# Side-chain chemistry at the edge of a FeoA-like domain

An exposed β-strand edge poses a mixed chemical problem: its backbone needs hydrogen-bond partners, while the surrounding surface combines nonpolar patches with charged groups. Here the edge belongs to a bacterial ferrous iron transporter FeoA-like domain-containing protein, and its partner is an 86-residue minibinder. Every structure and binding effect described here is a computational prediction, not a measurement.

Target sequence: MALVEVNKGIKVVLNNIAYGASLKRKLQDMGLTPGVEFTVISKTSHGPLIIELRGARVALGRGIAEKIDVSIA

Starting binder: DEEEEEEIEIAMLYLAMKVLEKFGWDVDGDNEEVDFVLVLFKKNGKYYLIAFSPNHPPVYMRFKVENLEKIEITAYQGDKEYEIKQ

A model of the two together, with the target as the first chain:
């Protein structure tokens, strides 16, 4: 399912990032690699999706969040 | 406490978006044509942020945080440095 569809408080596992190689590489370098677990910690009606990944807070524009494929953990 | 720290960190992400607007970024998180990623991390008790997107050079930020009412941001893009006070 797309990360943008995940509700606040849900832990997920990364499947794939369906984005161009440059941005995908940058996301992978920060730890968004297949199989990583992370949690959606903030989701509002407007604005970015905020996740917790290995102790870091990451804000993702929804265009990117739509292209991140996850499974419920 | 952990809940207060989370609240402060979320506030820092939104403040960073306002700083990025000053660098000409479109920070409408709902705009599917504008992609951005903000990474807020803590190292040695200090807060740092990296902002990147496919459309702009990266912006780096360092935070000096006393409380929700006193957050100072130093932002860097390339060789240029900007100071923003809350």
């Amino acid at each position: 399912m797309a990360l943008v569809e995940v509700n606040k408080g849900i832990k997920v596992v990364l499947n794939n990032i369906a984005y161009g190689a440059s941005l995908k590489r940058k996301l992978q370098d920060m730890g968004l690699t297949p199989g990583v677990e992370f949690t959606v910690i903030s989701k509002t009606s407007h604005g970015p999706l905020i996740i917790e990944l290995r102790g870091a807070r990451v804000a993702l524009g929804r265009g990117i969040a739509e292209k991140i494929d996850v499974s419920i953990a | 406490d952990e809940e207060e720290e989370e609240e402060i960190e979320i506030a820092m992400l939104y403040l960073a978006m306002k700083v990025l607007e000053k660098f000409g970024w479109d920070v409408d998180g709902d705009n599917e044509e504008v992609d951005f990623v903000l990474v807020l991390f803590k190292k040695n008790g200090k807060y740092y942020l990296i902002a990147f997107s496919p459309n702009h050079p990266p912006v780096y930020m360092r935070f000096k945080v006393e409380n929700l009412e006193k957050i100072e941001i130093t932002a860097y893009q390339g060789d240029k440095e900007y100071e923003i006070k809350q």

Binder F36, L38 and L40 pair with the backbone of target G61, A59 and R57. The binder's first helix lies across target P48, I50 and R57, and the loop before its first strand reaches target H46 and R62. Each candidate applies swaps to the running best, initially this starting binder.

## The paired strand and its flanks

Consider E9S/F41R, which is predicted to improve binding and becomes the running best. Binder S9 replaces a salt bridge to target R57 with a hydrogen bond, and R41 rests against target A56, where phenylalanine had no lasting partner. Binder V34 also gains a backbone bond to target G63. Either swap could be responsible.

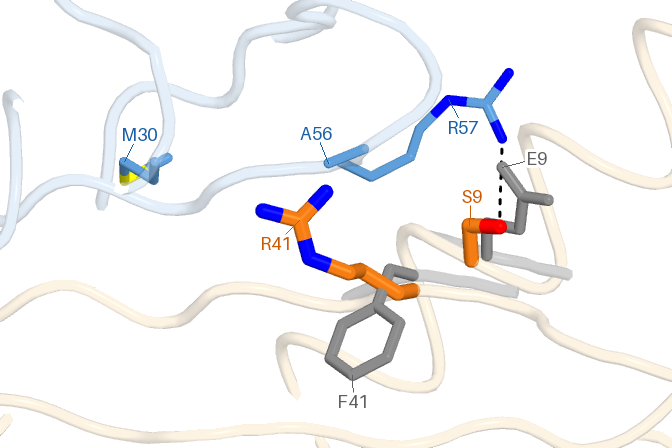
E9S/F41R beside target M30, A56 and R57, with old side chains gray, new ones orange and target residues blue. Only one of the repeated predictions is pictured each time, with dashes for its possible hydrogen bonds; a bond that most other predictions lack is treated as absent in the text.

As for G29D/E33G/D35A/F36Y, this candidate binds more tightly in the model and is carried forward. Binder D29 settles against target G47 and R62, hydrogen-bonding to the latter's backbone, where glycine only grazed them. A35 gives up hydrogen bonds but stays against target I64, Y36 preserves the phenylalanine's contacts, and G33 is peripheral. Firmer loop anchoring is a plausible explanation.

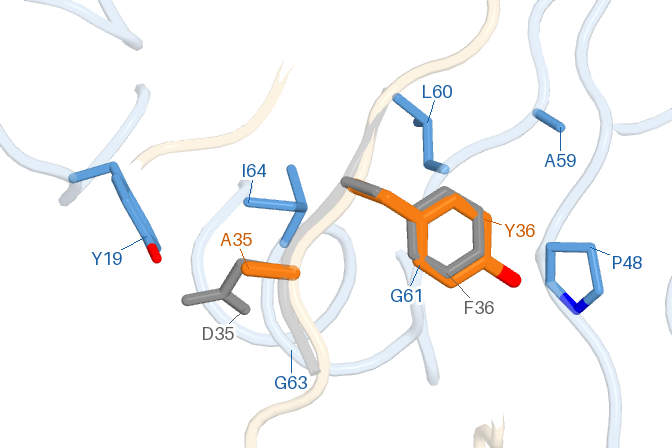
F36Y and D35A near target Y19, P48, G61 and I64.

If V37W/R41K is applied, predicted binding drops sharply. Binder V37 fits against target L27 and L60; tryptophan also reaches target L23, K26, M30 and I64, but the backbone bond to target G63 disappears. K41 still meets target A56, so suspicion falls on an indole too bulky for its seat.

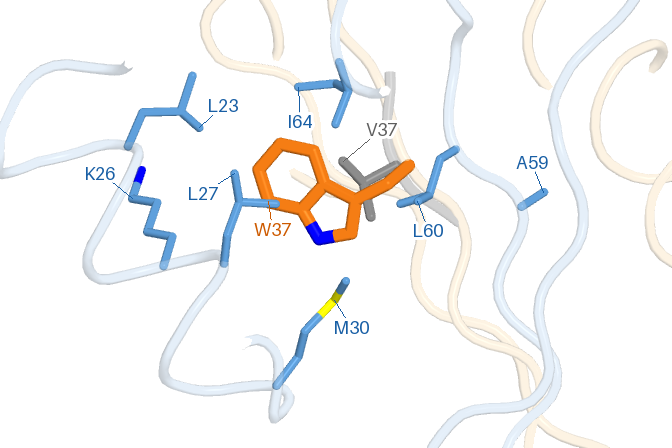
V37W among target L23, K26, L27, M30, L60 and I64.

The computed result for D29N/V39W/L40F/R41M is much weaker binding. Binder N29 and F40 retain their predecessors' contacts, and W39 adds target L53 and A56. M41, however, leaves target A56, and binder S9 loses its hydrogen bond to target R57. The larger rings may crowd this end of the strand.

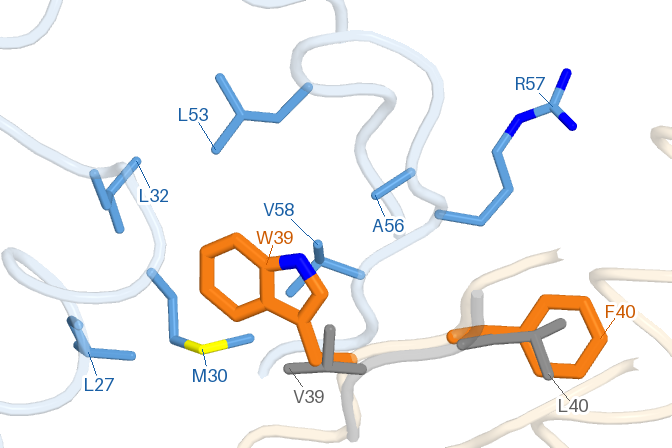
V39W and L40F near target M30, L53, A56, R57 and V58.

## The loop and the neighbouring helix

Once L13W/D30N/G33T/V34Y is introduced, the modelled interaction weakens greatly. Binder W13 adds target V58, but neighbouring helix residues lose their fit against target I50 and R57. In the binder loop, N30 and Y34 lose hydrogen bonds to target H46 and G63, and T33 has no lasting partner. Either region could account for the decline.

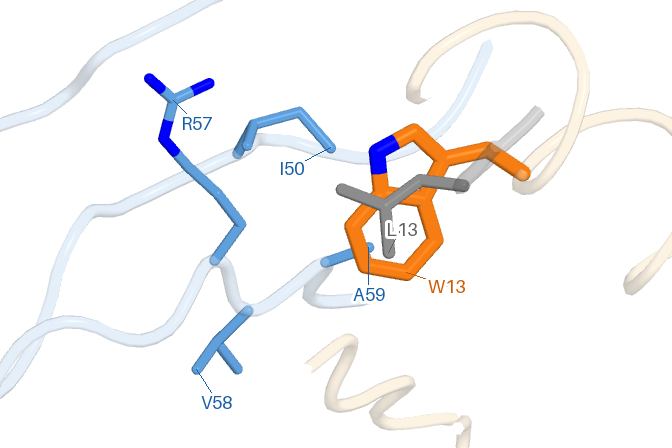
L13W beside target I50, R57, V58 and A59.

The binder is next modified through D29L/D30S/G33I/L40W, and its predicted affinity falls steeply. The complex cannot be modelled reliably, so the new contacts are unknown. The swaps remove both binder aspartates that hydrogen-bonded to target R62 and H46, although added bulk at binder positions 33 and 40 may also matter.

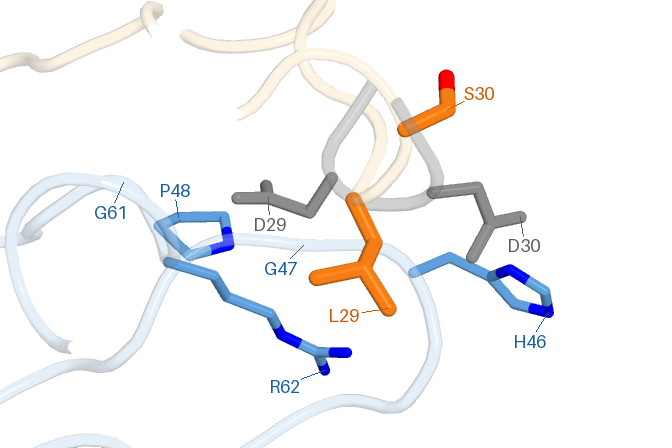
D29L and D30S with target H46, G47 and R62.

Consider S9Q/Y36R, which is expected to worsen binding considerably. Binder Q9 still touches target R57 but lacks the serine's hydrogen bond. R36 keeps the backbone bond to target G61 while losing the ring's contact with target P48 and G61. Aromatic faces sit well on proline and glycine, and a flexible, charged chain is probably a poor substitute.

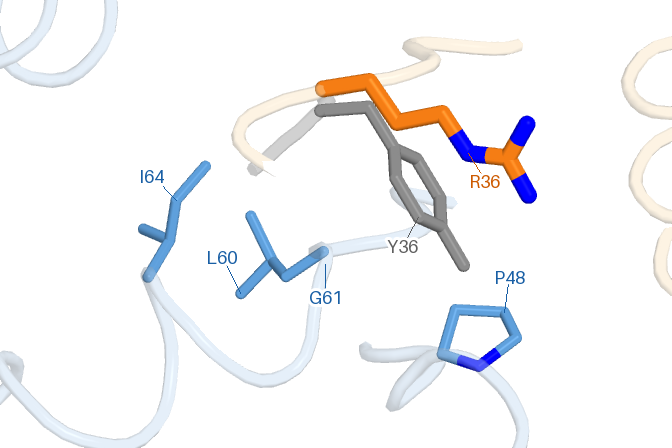
Y36R near target P48, L60, G61 and I64.

As for S9E/N31S/V34T/Y36F, the candidate is predicted to bind more loosely. Binder E9 trades the hydrogen bond to target R57 for the original salt bridge. T34 and F36 preserve the earlier contacts, and S31 stays off the interface. Such similar contacts do little to explain the loss.

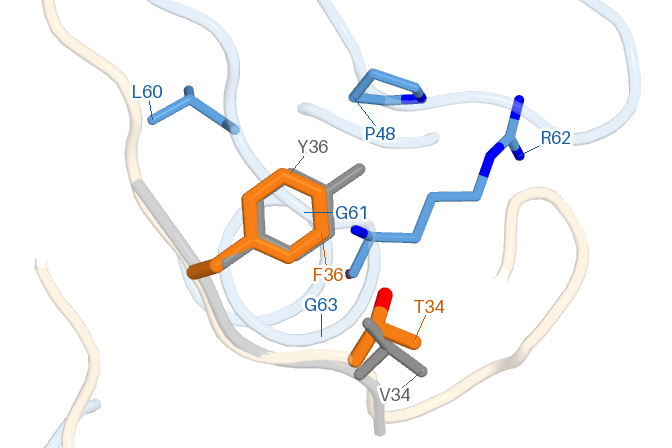
Y36F and V34T near target P48, G61 and G63.

If D29S/G33E/Y36F/Y82I is applied, computed binding goes down markedly. Binder S29 keeps target G47 but loses target R62, while binder E32 now lies near the like charge of target E66. F36 retains the ring contacts, and neither E33 nor I82 engages the target. A loosened loop is a reasonable inference.

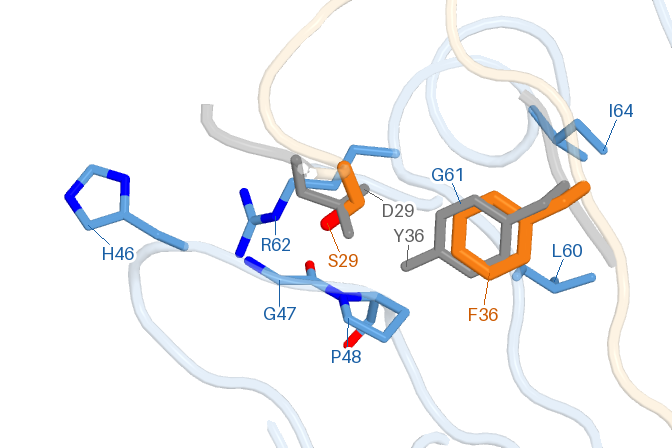
Y36F and D29S near target G47, P48, G61 and R62.

## The nonpolar faces around the strand

For I10T/L13R/A35I/F52W, the calculation gives far weaker binding, with no trustworthy arrangement of the partners. In the running best, binder I10 and L13 cover target I50, A35 meets target I64, and F52 lies against target L23, K26 and L27. Polarity at the first two positions or bulk at the others might disrupt these patches.

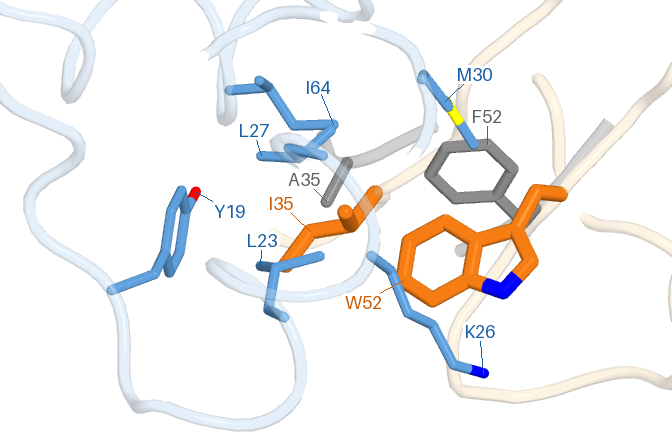
F52W and A35I with target L23, K26, L27 and I64.

Once S9E/D29G/Y36F/L68P is introduced, the predicted interaction weakens. Binder G29 relinquishes target G47 and R62 and merely brushes target H46. F36 keeps its contacts, and P68 lies outside the interface. Binder E9 and E6 both form salt bridges to target R57, which apparently do not compensate.

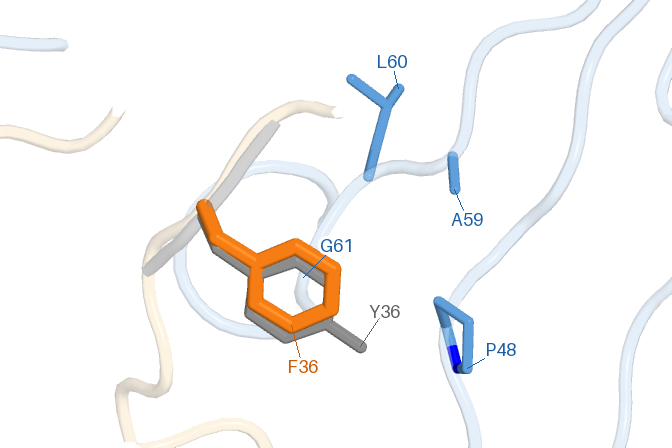
Y36F beside target P48, A59, L60 and G61.

Modified through E6Y/V37L/R41I/P54R, the binder shows a large fall in computed affinity. Y6 and R54 gain hydrogen bonds to the target's I41 backbone and Y19, respectively. Yet binder L37 exchanges target L60 for V58, and binder I41 loses target A56. New bonds at the rim seem unable to offset a disturbed strand.

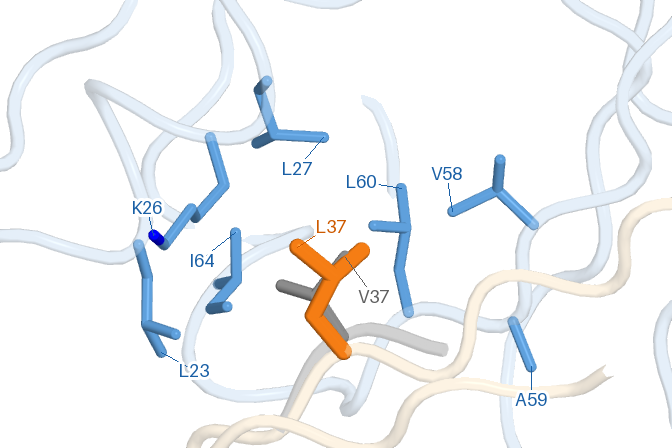
V37L among target L27, V58 and L60.

Consider E5G/L13G/R41Q/F52V, which is predicted to worsen binding severely. No dependable bound structure emerges, so any explanation is tentative. Shortening binder L13 and F52 removes nonpolar surface that covered target I50 and L27, and the glycines may destabilize the helix.

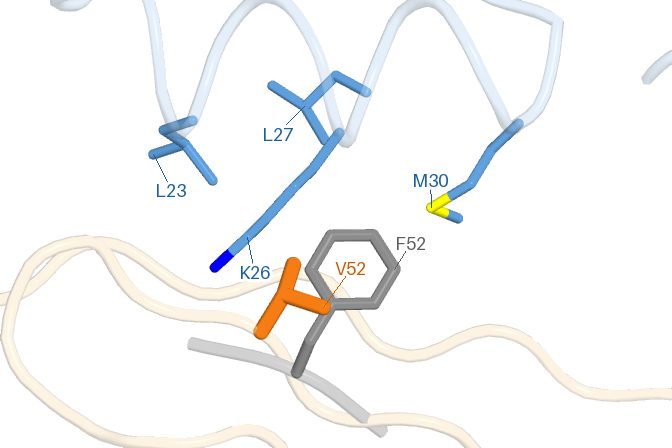
F52V with target L23, K26, L27 and M30.

## Along the binder's first helix

The computed result for M17L/K64E is essentially unaltered binding, and the running best stays. Binder L17 lies against target P48 as methionine did, while position 64 remains off the interface. Either aliphatic side chain appears adequate beside the proline.

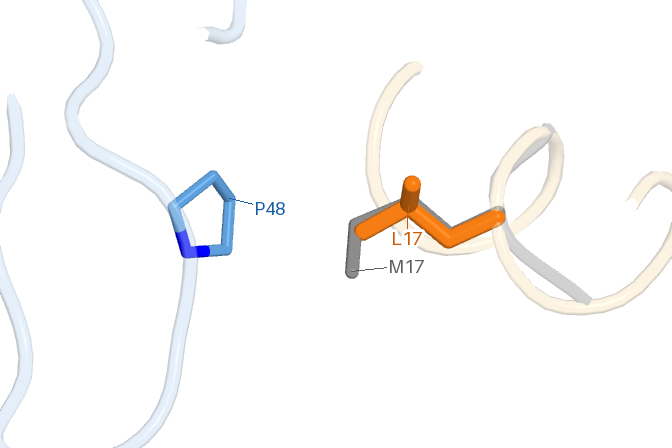
M17L beside target P48.

If E6L/L13F/N31K/A35P is applied, predicted binding declines steeply. Binder L6 keeps target I41 but loses R57, F13 adds target V58, P35 adds target Y19, and K31 has no partner. Meanwhile binder I10 leaves target I50, and the backbone bond to target G63 breaks. The ring may displace the helix, and proline may constrain the loop.

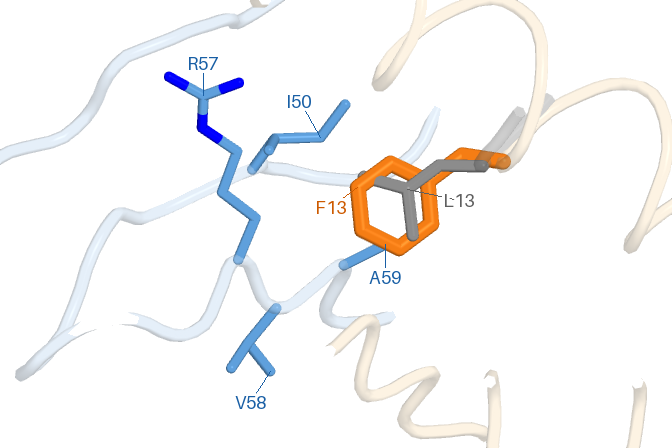
L13F beside target I50, R57, V58 and A59.

For D1S/E6L/M12I/M17L, the calculation gives tighter binding, and this candidate becomes the running best. Binder L6 keeps target R57 but loses I41, L17 holds target P48, and S1 and I12 stay off the interface. Binder Y36 and L38 gain contact with target L60 and A59, but they also did so with M17L/K64E, so the contacts leave the improvement unexplained.

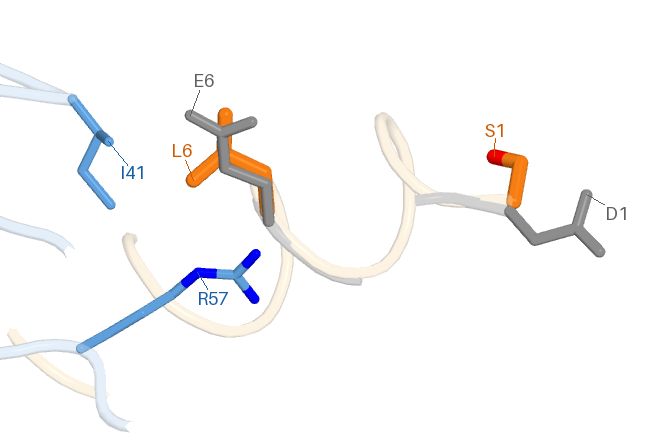
E6L and D1S, shown with target I41 and R57.

Once E5Q/I10G/D29E/V37I is introduced, the modelled interaction weakens greatly. Binder G10 abandons target I50, Q5 has no partner, and binder S9 and Y14 lose their hydrogen bond to target R57 and contact with target P48, respectively. E29 keeps its charge yet shifts from target R62 to H46, suggesting that length matters there. I37 adds target L23 and I64 without rescuing the candidate.

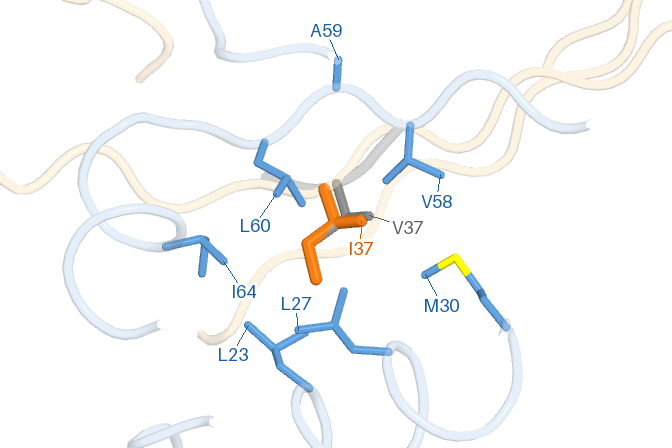
V37I among target L23, L27, L60 and I64.

## The assembled interface

The overall best design carries D1S/E6L/E9S/M12I/M17L/G29D/E33G/D35A/F36Y/F41R. It is predicted to bind far better than the start, with a confidently modelled interface.

Final binder: SEEEELEISIAILYLALKVLEKFGWDVDDDNEGVAYVLVLRKKNGKYYLIAFSPNHPPVYMRFKVENLEKIEITAYQGDKEYEIKQ

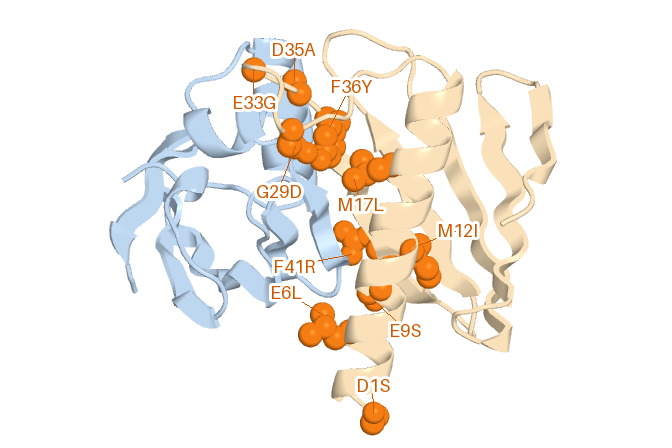
The whole final complex, with the target pale blue, the binder pale orange and side chains that differ from the start as orange spheres.

The predictions favor a binder whose residues 34, 36, 38 and 40 maintain backbone bonds to target G63, G61, A59 and R57. Around these bonds, they favor tyrosine at binder position 36 over target P48, compact valines at 37 and 39 against target L27, L60, M30 and V58, arginine at 41 beside target A56, and phenylalanine at 52 against target L23, K26 and L27. In the binder helix, serine at 9 hydrogen-bonds to target R57, while medium aliphatic chains at 10, 13 and 17 cover target I50, A59 and P48. In the binder loop, aspartates at 29 and 30 hold target R62 and H46.

Because every candidate combines swaps, these single-position preferences remain inferences. The predictions disfavor large rings at binder positions 13, 37 and 39, glycine or polar residues at 10 and 13, and replacement of the loop aspartates. An added contact or salt bridge appears to be worth little when it comes at the cost of the existing fit.